# Shaping a minibinder against a transposase IS200-like protein

The target, a transposase IS200-like domain-containing protein from Bacteroidota: MRLRLSPGDASAIRSRIKIIPILQNLTGWCNLTCMAIHTAVHHSGIYFITFTCYRWLRLFEMANAYSEVYNFFGILNRQGHQVLGYVIMPNHVHMLLYFCTTGQPLNTVIGNGKRFIGYEIIRRLKAKGADAVLHLLKEGVSPVESKKGKLHQLWQDTFDVKVCRTEKFILQKLNYLHANPSRGRWKLCNEPYEYEHSSAAFYEIGKRDNIWLKDYRDFLALVQD

The starting binder, 63 residues long: MKTEQEAAFDILAAGLEDARDIPDFKELARETYRILKRFFAENGPTPSSEELLEEFRKRFLDS

A model of the two together, with the target as the first chain:
């Protein structure tokens, strides 16, 4: 099955993106970040995005920084993007996003959000006197980045994005992210809708607390079924 | 009261427990071990530092 936003545009875009991500996995990512040519996402579409704290540290929990992620979602909404689903785990975020291109690539939009969330996490950790974790985050900075003035390493991955080409894939990722708090080692809740920092209650029981959260079904004209 | 070494161990170990299912877990664990060793070296190794390093190896690297 093939994703199509429009026959000509979707086909050409998918072909280039598909080839580039495969090469990224085979060649290591430092060369690609230096060039930034095949990691840049310039096209409108629905994307599954993950960002994970450095060393999987539970920084959102330690800093109680969930509100900063919600602030980022609000900024995305004001920029014309639409959050279609999310979960904020103690150490990582999953989200479904309708990206409506505005001239900046998705990479930059997400990178800016991660930077501002990271600054607030550090500020809150300092305010709590969390010296051990602050020291570990300092140890994570490479010598090159340290010379450029970077003081703390907040994130494990630079950019983890998957394009959502079909409703089946969107639903698969939505179900995955909603189940995350109740599965595996987490056991944060019994049922997905019980976890506070998740879109599960919006979808499962109609809870409408956040104006920036939209139903993915309203955006299905953008994908193939 | 936890020493700074014990706190660093606990924080890093919790992250690795959360990540056990990723495909590159052993690589992550080895890199995390290097970070812990460097942290201990900078703060002066103690007998408990060596015990914590051995516990790390047994828990994340040997099995």
């Amino acid at each position: 099955m093939r994703l199509r936003l429009s026959p000509g545009d979707a086909s050409a875009i998918r072909s280039r993106i598909k080839i580039i991500p495969i090469l990224q996995n085979l060649t290591g990512w430092c060369n690609l970040t230096c060039m930034a040519i095949h990691t840049a996402v310039h096209h409108s579409g629905i994307y599954f995005i993950t960002f994970t704290c450095y060393r999987w540290l539970r920084l959102f929990e330690m800093a109680n920084a969930y509100s900063e992620v919600y602030n980022f979602f609000g900024i995305l909404n004001r920029q014309g993007h639409q959050v279609l689903g999310y979960v904020i785990m103690p150490n990582h975020v999953h989200m479904l996003l309708y990206f409506c291109t505005t001239g900046q690539p998705l990479n930059t939009v997400i990178g800016n959000g991660k930077r501002f969330i990271g600054y607030e996490i550090i500020r809150r950790l300092k305010a709590k006197g969390a010296d051990a974790v602050l020291h570990l985050l300092k140890e994570g900075v490479s010598p090159v980045e340290s010379k450029k003035g970077k003081l703390h390493q907040l994130w494990q991955d630079t950019f983890d994005v998957k394009v959502c080409r079909t409703e089946k894939f969107i639903l698969q990722k939505l179900n995955y992210l909603h189940a995350n708090p109740s599965r595996g080692r987490w056991k944060l809740c019994n049922e997905p809708y019980e976890y506070e920092h998740s879109s599960a209650a919006f979808y499962e029981i109609g809870k409408r607390d956040n104006i920036w959260l939209k139903d993915y079904r309203d955006f299905l004209a953008l994908v193939q079924d | 009261m936890k020493t700074e070494q014990e706190a660093a161990f606990d924080i890093l170990a919790a992250g690795l427990e959360d990540a056990r299912d990723i495909p590159d877990f052993k690589e992550l664990a080895r890199e995390t071990y290097r970070i812990l060793k460097r942290f201990f070296a900078e703060n002066g190794p103690t007998p408990s530092s060596e015990e914590l390093l051995e516990e790390f190896r047994k828990r994340f690297l040997d099995s």

The target site combines loop residues, including Arg55, Trp56, Arg58 and Arg185, with a helical stretch bearing His135, Leu136 and Glu139. The binder meets it with its first two helices and the loop between them. Every structure and outcome here is computed, and none is measured.

## 1. Positions 12 and 19

Problem: Determine whether predicted binding rises after changing binder leucine 12 to phenylalanine and alanine 19 to leucine.

Solution: No, it falls sharply. In the starting design, these first-helix residues rest against target Leu136 and Trp56, respectively. Both replacements add bulk and may crowd the interface, but the variant has no reliable pose to inspect.

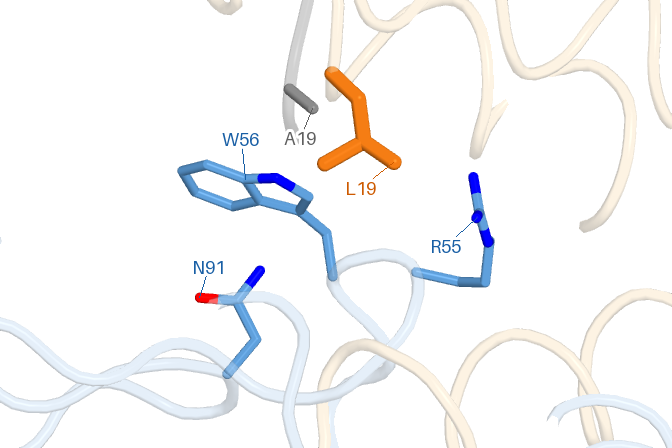
Alanine 19 to leucine, overlaid on the earlier pose near target Arg55, Trp56 and Asn91, with the old side chain gray, the new orange and the target blue. In every panel, a dashed line is a polar contact in that particular model; the description keeps to bonds found in a majority of the models.

## 2. Positions 11 and 20

Problem: Is predicted binding gained or reduced with binder isoleucine 11 to valine and arginine 20 to glutamine?

Solution: Neither; it is about unchanged. The shorter Val11 keeps target Leu57, Met62 and Val133 but loses Leu136. In the loop, Gln20 still touches target Arg185 without bringing a like charge to it. A small loss and a small gain may cancel, and the starting design stays.

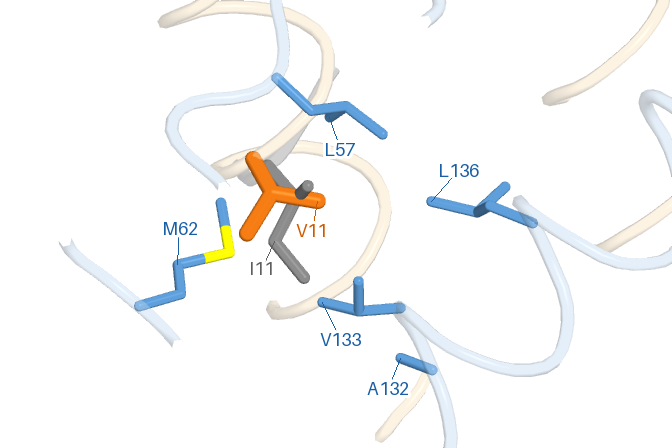
Isoleucine 11 to valine, near target Leu57, Met62, Val133 and Leu136.

## 3. Positions 20 and 51

Problem: For tighter binding, is a variant with binder arginine 20 to proline and glutamate 51 to arginine worth synthesizing?

Solution: No, it is predicted to bind worse, and its placement is uncertain. Proline removes the like charge beside target Arg185 but may constrain the loop awkwardly. Glu51, in the third helix, has no lasting target contact to lose.

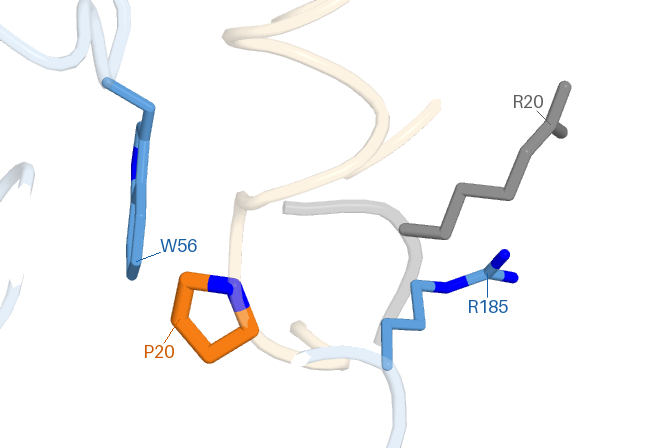
Arginine 20 to proline, overlaid on the earlier pose near target Trp56 and Arg185.

## 4. Positions 11 and 18

Problem: Determine whether predicted binding rises after changing binder isoleucine 11 to proline and aspartate 18 to serine.

Solution: No, it drops steeply, leaving no dependable pose. Asp18 makes a salt bridge with target Arg58, hydrogen-bonds to Asn91 and touches Trp186. Serine cannot supply that charge, and proline may disrupt the first helix where it meets the target's hydrophobic patch.

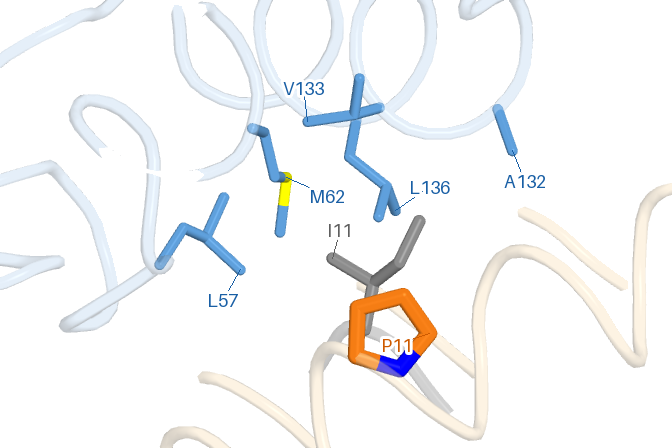
Isoleucine 11 to proline, overlaid on the earlier pose near target Leu57, Met62 and Val133.

## 5. Positions 20 and 38

Problem: Is predicted binding gained or reduced with binder arginine 20 to serine and arginine 38 to histidine?

Solution: Greatly reduced, with no trustworthy pose. Arg38, in the second helix, forms a salt bridge with target Glu139 that the shorter, mostly neutral histidine is unlikely to keep. Ser20 may also be too short to lean on target Arg185.

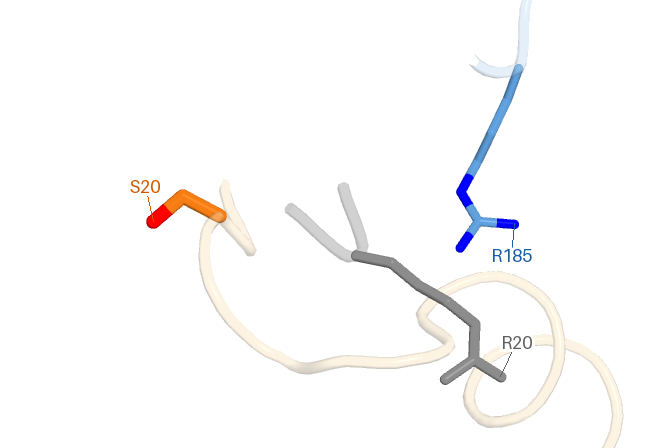
Arginine 20 to serine, overlaid on the earlier pose near target Arg185.

## 6. Positions 20 and 42

Problem: For tighter binding, is a variant with binder arginine 20 to proline and glutamate 42 to glutamine worth synthesizing?

Solution: No, it is predicted to bind far worse. The replacements remove like charges near target Arg185 and Glu139, yet no clear pose emerges. Pro20, shared with step 3, is a suspect, though it is not tested alone.

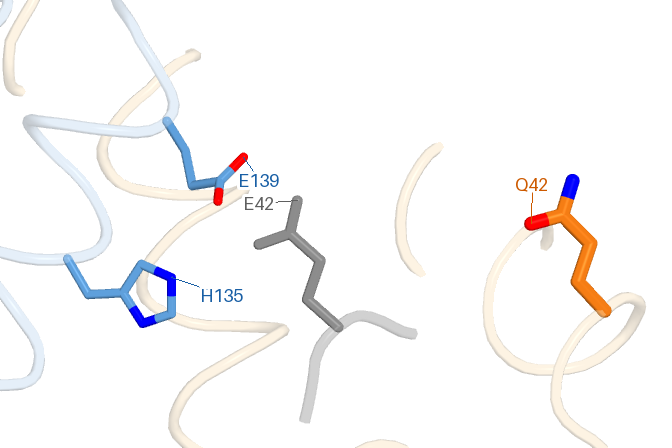
Glutamate 42 to glutamine, overlaid on the earlier pose near target His135 and Glu139.

## 7. Positions 17 and 35

Problem: Determine whether predicted binding rises after changing binder glutamate 17 to aspartate and isoleucine 35 to valine.

Solution: No, it stays roughly flat. Asp17 retains the backbone hydrogen bond to target Arg185. Ile35 lies against target Arg55, while Val35 only grazes it and its neighbors, so that packing seems to matter little. The starting design remains the best design so far.

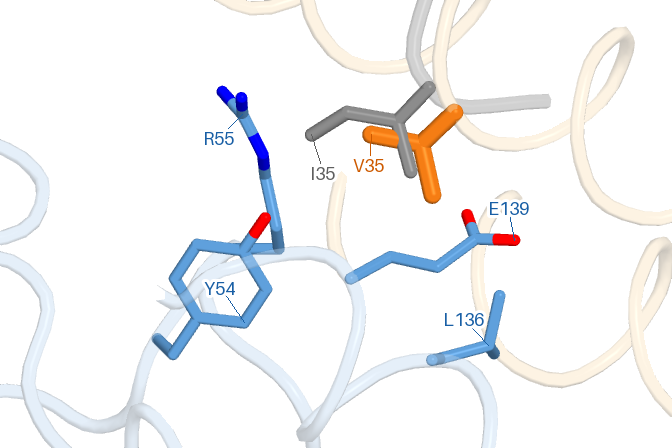
Isoleucine 35 to valine, near target Tyr54, Arg55, Leu136 and Glu139.

## 8. Positions 12 and 18

Problem: Is predicted binding gained or reduced with binder leucine 12 to isoleucine and aspartate 18 to alanine?

Solution: Heavily reduced, and the pose is unresolved. Alanine cannot reproduce Asp18's polar bonds to target Arg58 and Asn91. Isoleucine branches closer to the backbone than leucine and may fit poorly against target Leu136.

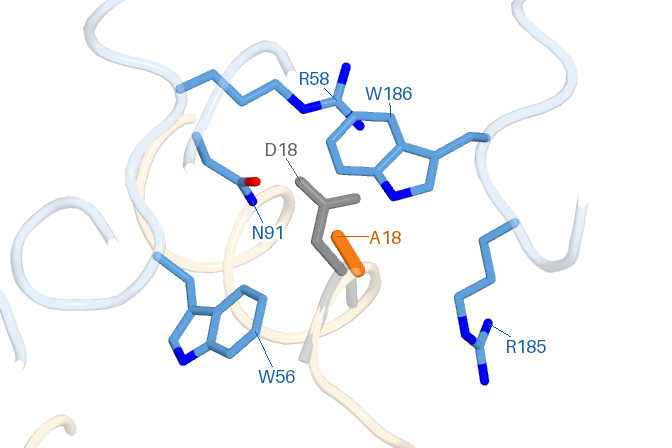
Aspartate 18 to alanine, overlaid on the earlier pose near target Arg58, Asn91 and Trp186.

## 9. Positions 11 and 32

Problem: For tighter binding, is a variant with binder isoleucine 11 to histidine and threonine 32 to asparagine worth synthesizing?

Solution: Yes, likely worth it: predicted binding is far better. His11 keeps target Met62 and Val133 while giving up Leu57 and Leu136. Asn32, in the second helix, settles against target Arg55, which threonine only brushes. Binder Glu4 gains a hydrogen bond to the target's Ala132 backbone, and Glu17 loses its bond to target Arg185. These contacts do not readily explain so large a gain. Both replacements carry forward.

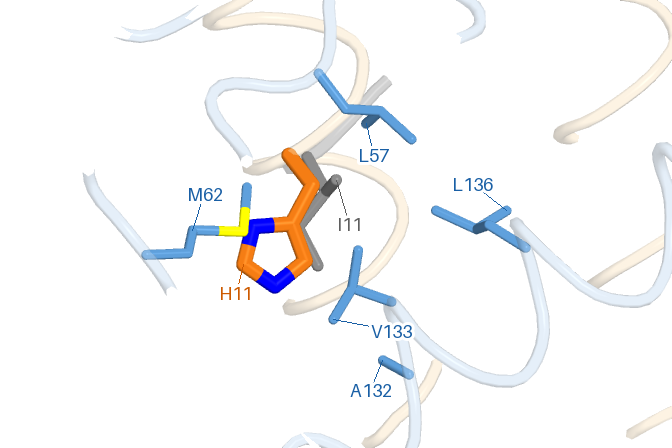
Isoleucine 11 to histidine, near target Leu57, Met62, Val133 and Leu136.

## 10. Positions 19 and 31

Problem: Determine whether predicted binding rises after changing binder alanine 19 to leucine and glutamate 31 to alanine.

Solution: No, it falls. The binder adopts a different pose: position 19 leaves target Trp56 for Gly80 and Cys100, and position 31 leaves target Arg55 for Phe219. Added bulk at 19 or lost charge at 31 could disfavor the earlier arrangement.

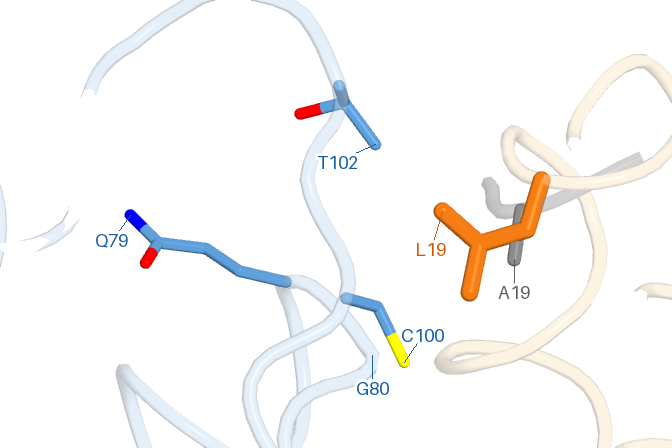
Alanine 19 to leucine, with the old binder overlaid on the new pose near target Gly80 and Cys100.

## 11. Positions 15 and 20

Problem: Is predicted binding gained or reduced with binder glycine 15 to alanine and arginine 20 to proline?

Solution: Sharply reduced, without a settled pose. Gly15, in the first helix, skims target Trp56, where even a methyl group might be crowded. Pro20 is present again, however, so the cause is unclear.

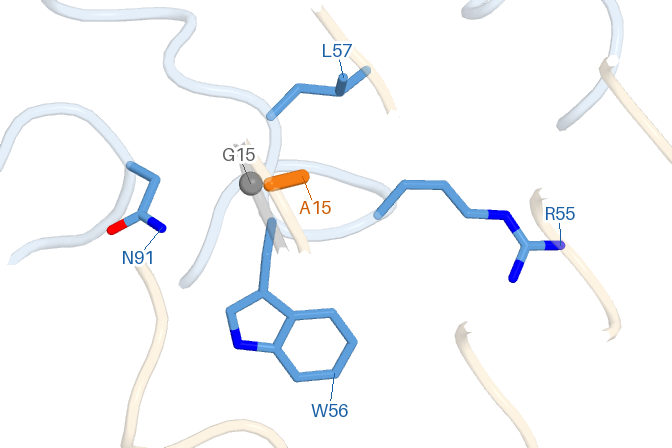
Glycine 15 to alanine, near target Arg55, Trp56, Leu57 and Asn91.

## 12. Positions 12 and 38

Problem: For tighter binding, is a variant with binder leucine 12 to isoleucine and arginine 38 to alanine worth synthesizing?

Solution: No, it is expected to bind much worse and cannot be placed reliably. Ala38 lacks the reach and charge that pair Arg38 with target Glu139, and Ile12 again changes the shape presented to target Leu136.

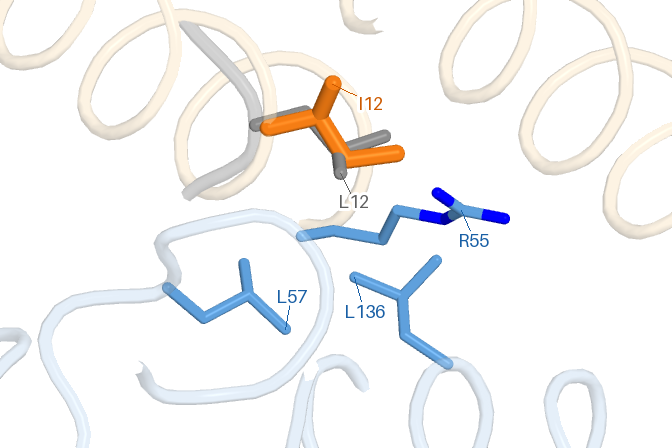
Leucine 12 to isoleucine, near target Arg55, Leu57 and Leu136.

## 13. Positions 7 and 22

Problem: Determine whether predicted binding rises after changing binder alanine 7 to glycine and isoleucine 22 to leucine.

Solution: No, it falls a long way. Position 7 still grazes target Ala132, and loop position 22 still rests on target Trp56. Elsewhere, binder Glu4 loses its hydrogen bond to target Ala132, while Ala14 and Arg38 lose packing against target Arg58 and Glu139. Glycine may loosen the first helix, but the local contacts do not explain the drop.

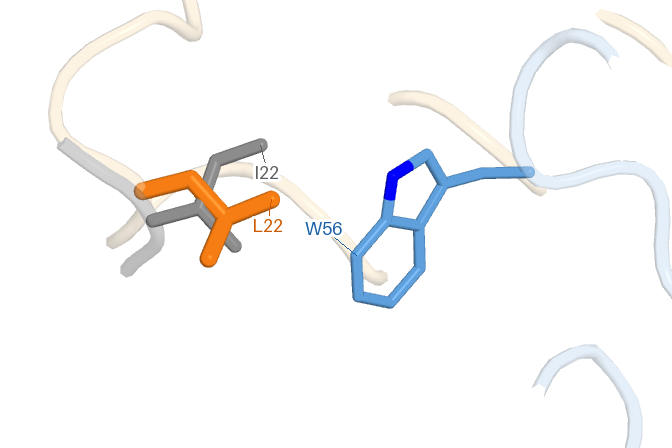
Isoleucine 22 to leucine, beside target Trp56.

## 14. Positions 7 and 39

Problem: Is predicted binding gained or reduced with binder alanine 7 to leucine and phenylalanine 39 to arginine?

Solution: Neither; it hardly moves. Leu7 now presses on target Ala132. Arg39 keeps phenylalanine's contact with target His135 and Leu136, adding hydrogen bonds to His135 and the Ala132 backbone and a salt bridge with Glu139. Binder Glu4's lost hydrogen bond and the cost of shielding a charge from water may offset these gains. Neither replacement is kept.

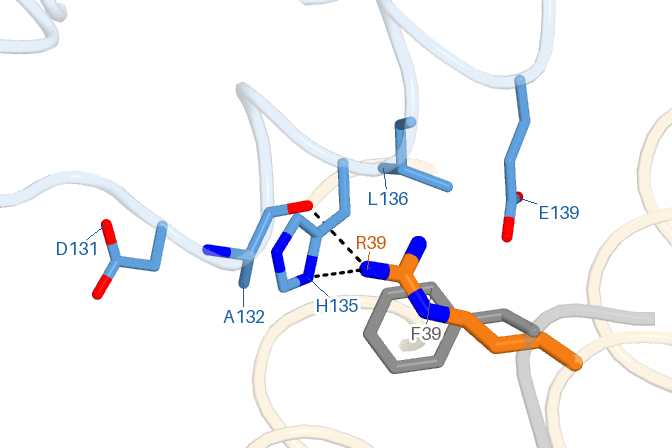
Phenylalanine 39 to arginine, near target Ala132, His135, Leu136 and Glu139.

## 15. Positions 11 and 39

Problem: For tighter binding, is a variant with binder histidine 11 to serine and phenylalanine 39 to alanine worth synthesizing?

Solution: No, it is predicted to bind worse. Ser11 gives up the packing on target Met62 and Val133, and Ala39 scarcely reaches target His135 and Leu136. Binder Asn32 and Arg38 gain hydrogen bonds to the target backbone, but these apparently cannot compensate for losing two rings.

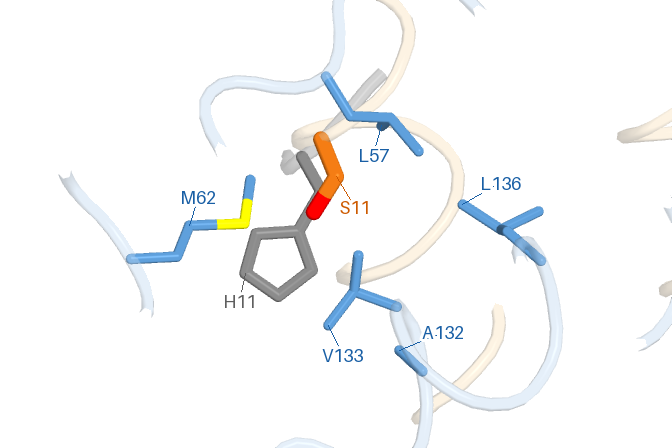
Histidine 11 to serine, near target Leu57, Met62, Val133 and Leu136.

## 16. Positions 35 and 42

Problem: Determine whether predicted binding rises after changing binder isoleucine 35 to leucine and glutamate 42 to lysine.

Solution: Yes, it rises. Leu35 trades target Arg55 for Tyr54, Leu136 and Glu139. Lys42 gives up a hydrogen bond to target His135 but turns repulsion with Glu139 into a salt bridge, and binder Glu4 now bonds to that histidine. Broader packing and matched charges may both help. The pair joins the best design so far.

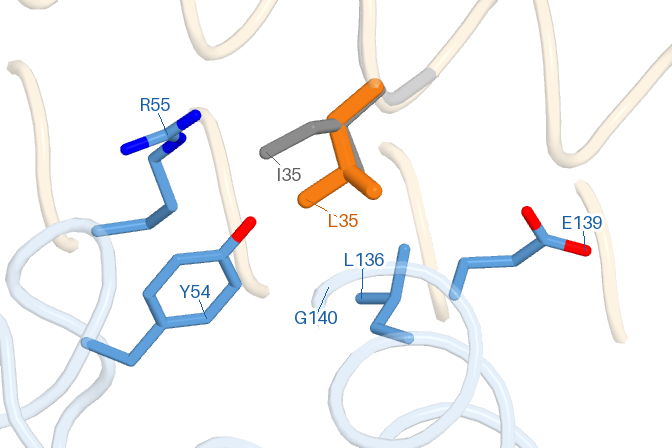
Isoleucine 35 to leucine, with the old binder overlaid on the new pose near target Tyr54, Arg55, Leu136 and Glu139.

## 17. Positions 14 and 43

Problem: Is predicted binding gained or reduced with binder alanine 14 to glutamine and asparagine 43 to tyrosine?

Solution: Gained. Gln14 lies against target Arg58, which alanine hardly reaches. Asn43 has no stable target contact, whereas Tyr43 covers target His135 and Glu139 and hydrogen-bonds to the latter. The longer side chains appear to extend the interface from both helices, and both carry forward.

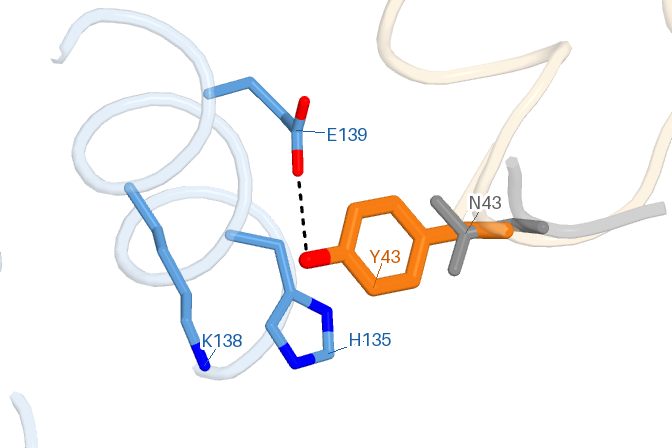
Asparagine 43 to tyrosine, near target His135, Lys138 and Glu139.

## 18. Positions 12 and 31

Problem: For tighter binding, is a variant with binder leucine 12 to phenylalanine and glutamate 31 to arginine worth synthesizing?

Solution: No, it is predicted to bind far worse, with no credible pose. Arg31 would put a like charge where glutamate forms a salt bridge with target Arg55. Phe12 may also crowd target Leu57 and Leu136.

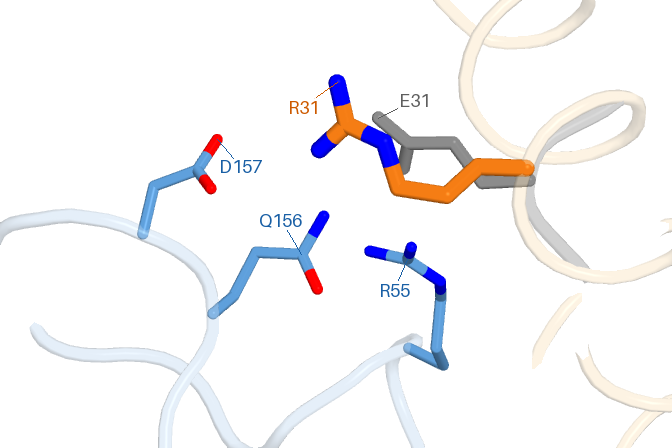
Glutamate 31 to arginine, overlaid on the earlier pose near target Arg55, Gln156 and Asp157.

## What this target wants

The best design overall comes from step 17: MKTEQEAAFDHLAQGLEDARDIPDFKELARENYRLLKRFFAKYGPTPSSEELLEEFRKRFLDS

It carries His11, Gln14, Asn32, Leu35, Lys42 and Tyr43, and is predicted to bind far better than the start, with a confidently modelled interface.

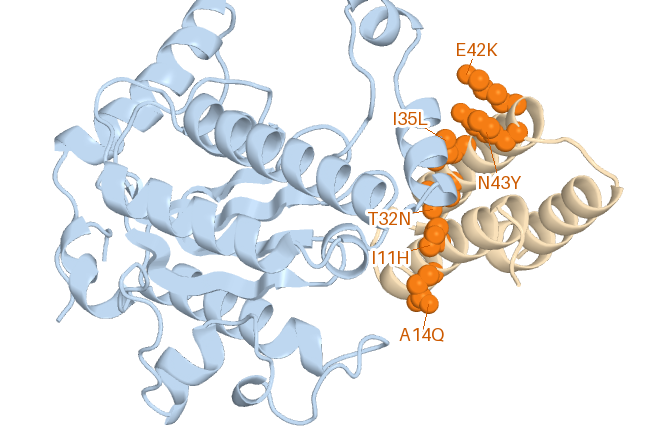
The final complex, with the target pale blue, the binder pale orange and side chains that differ from the start as orange spheres.

Every replacement comes paired with another, so single-position lessons are inferences. The predictions favor acidic binder residues at 18 and 31, facing target Arg58 and Arg55, and basic ones at 38 and 42, facing target Glu139. Around the target's Leu136, they favor leucines at 12 and 35 and a large side chain at 39. His11 against target Met62 and Val133, Asn32 at Arg55, Gln14 at Arg58 and Tyr43 at His135 and Glu139 complete the favored surface.

Beside target Trp56, the predictions favor keeping Gly15, Ala19 and Ile22. They disfavor variants that put proline at 11 or 20, put glycine at 7, reshape Leu12, shrink 11 and 39 together, or remove the native charge at 18, 31 or 38.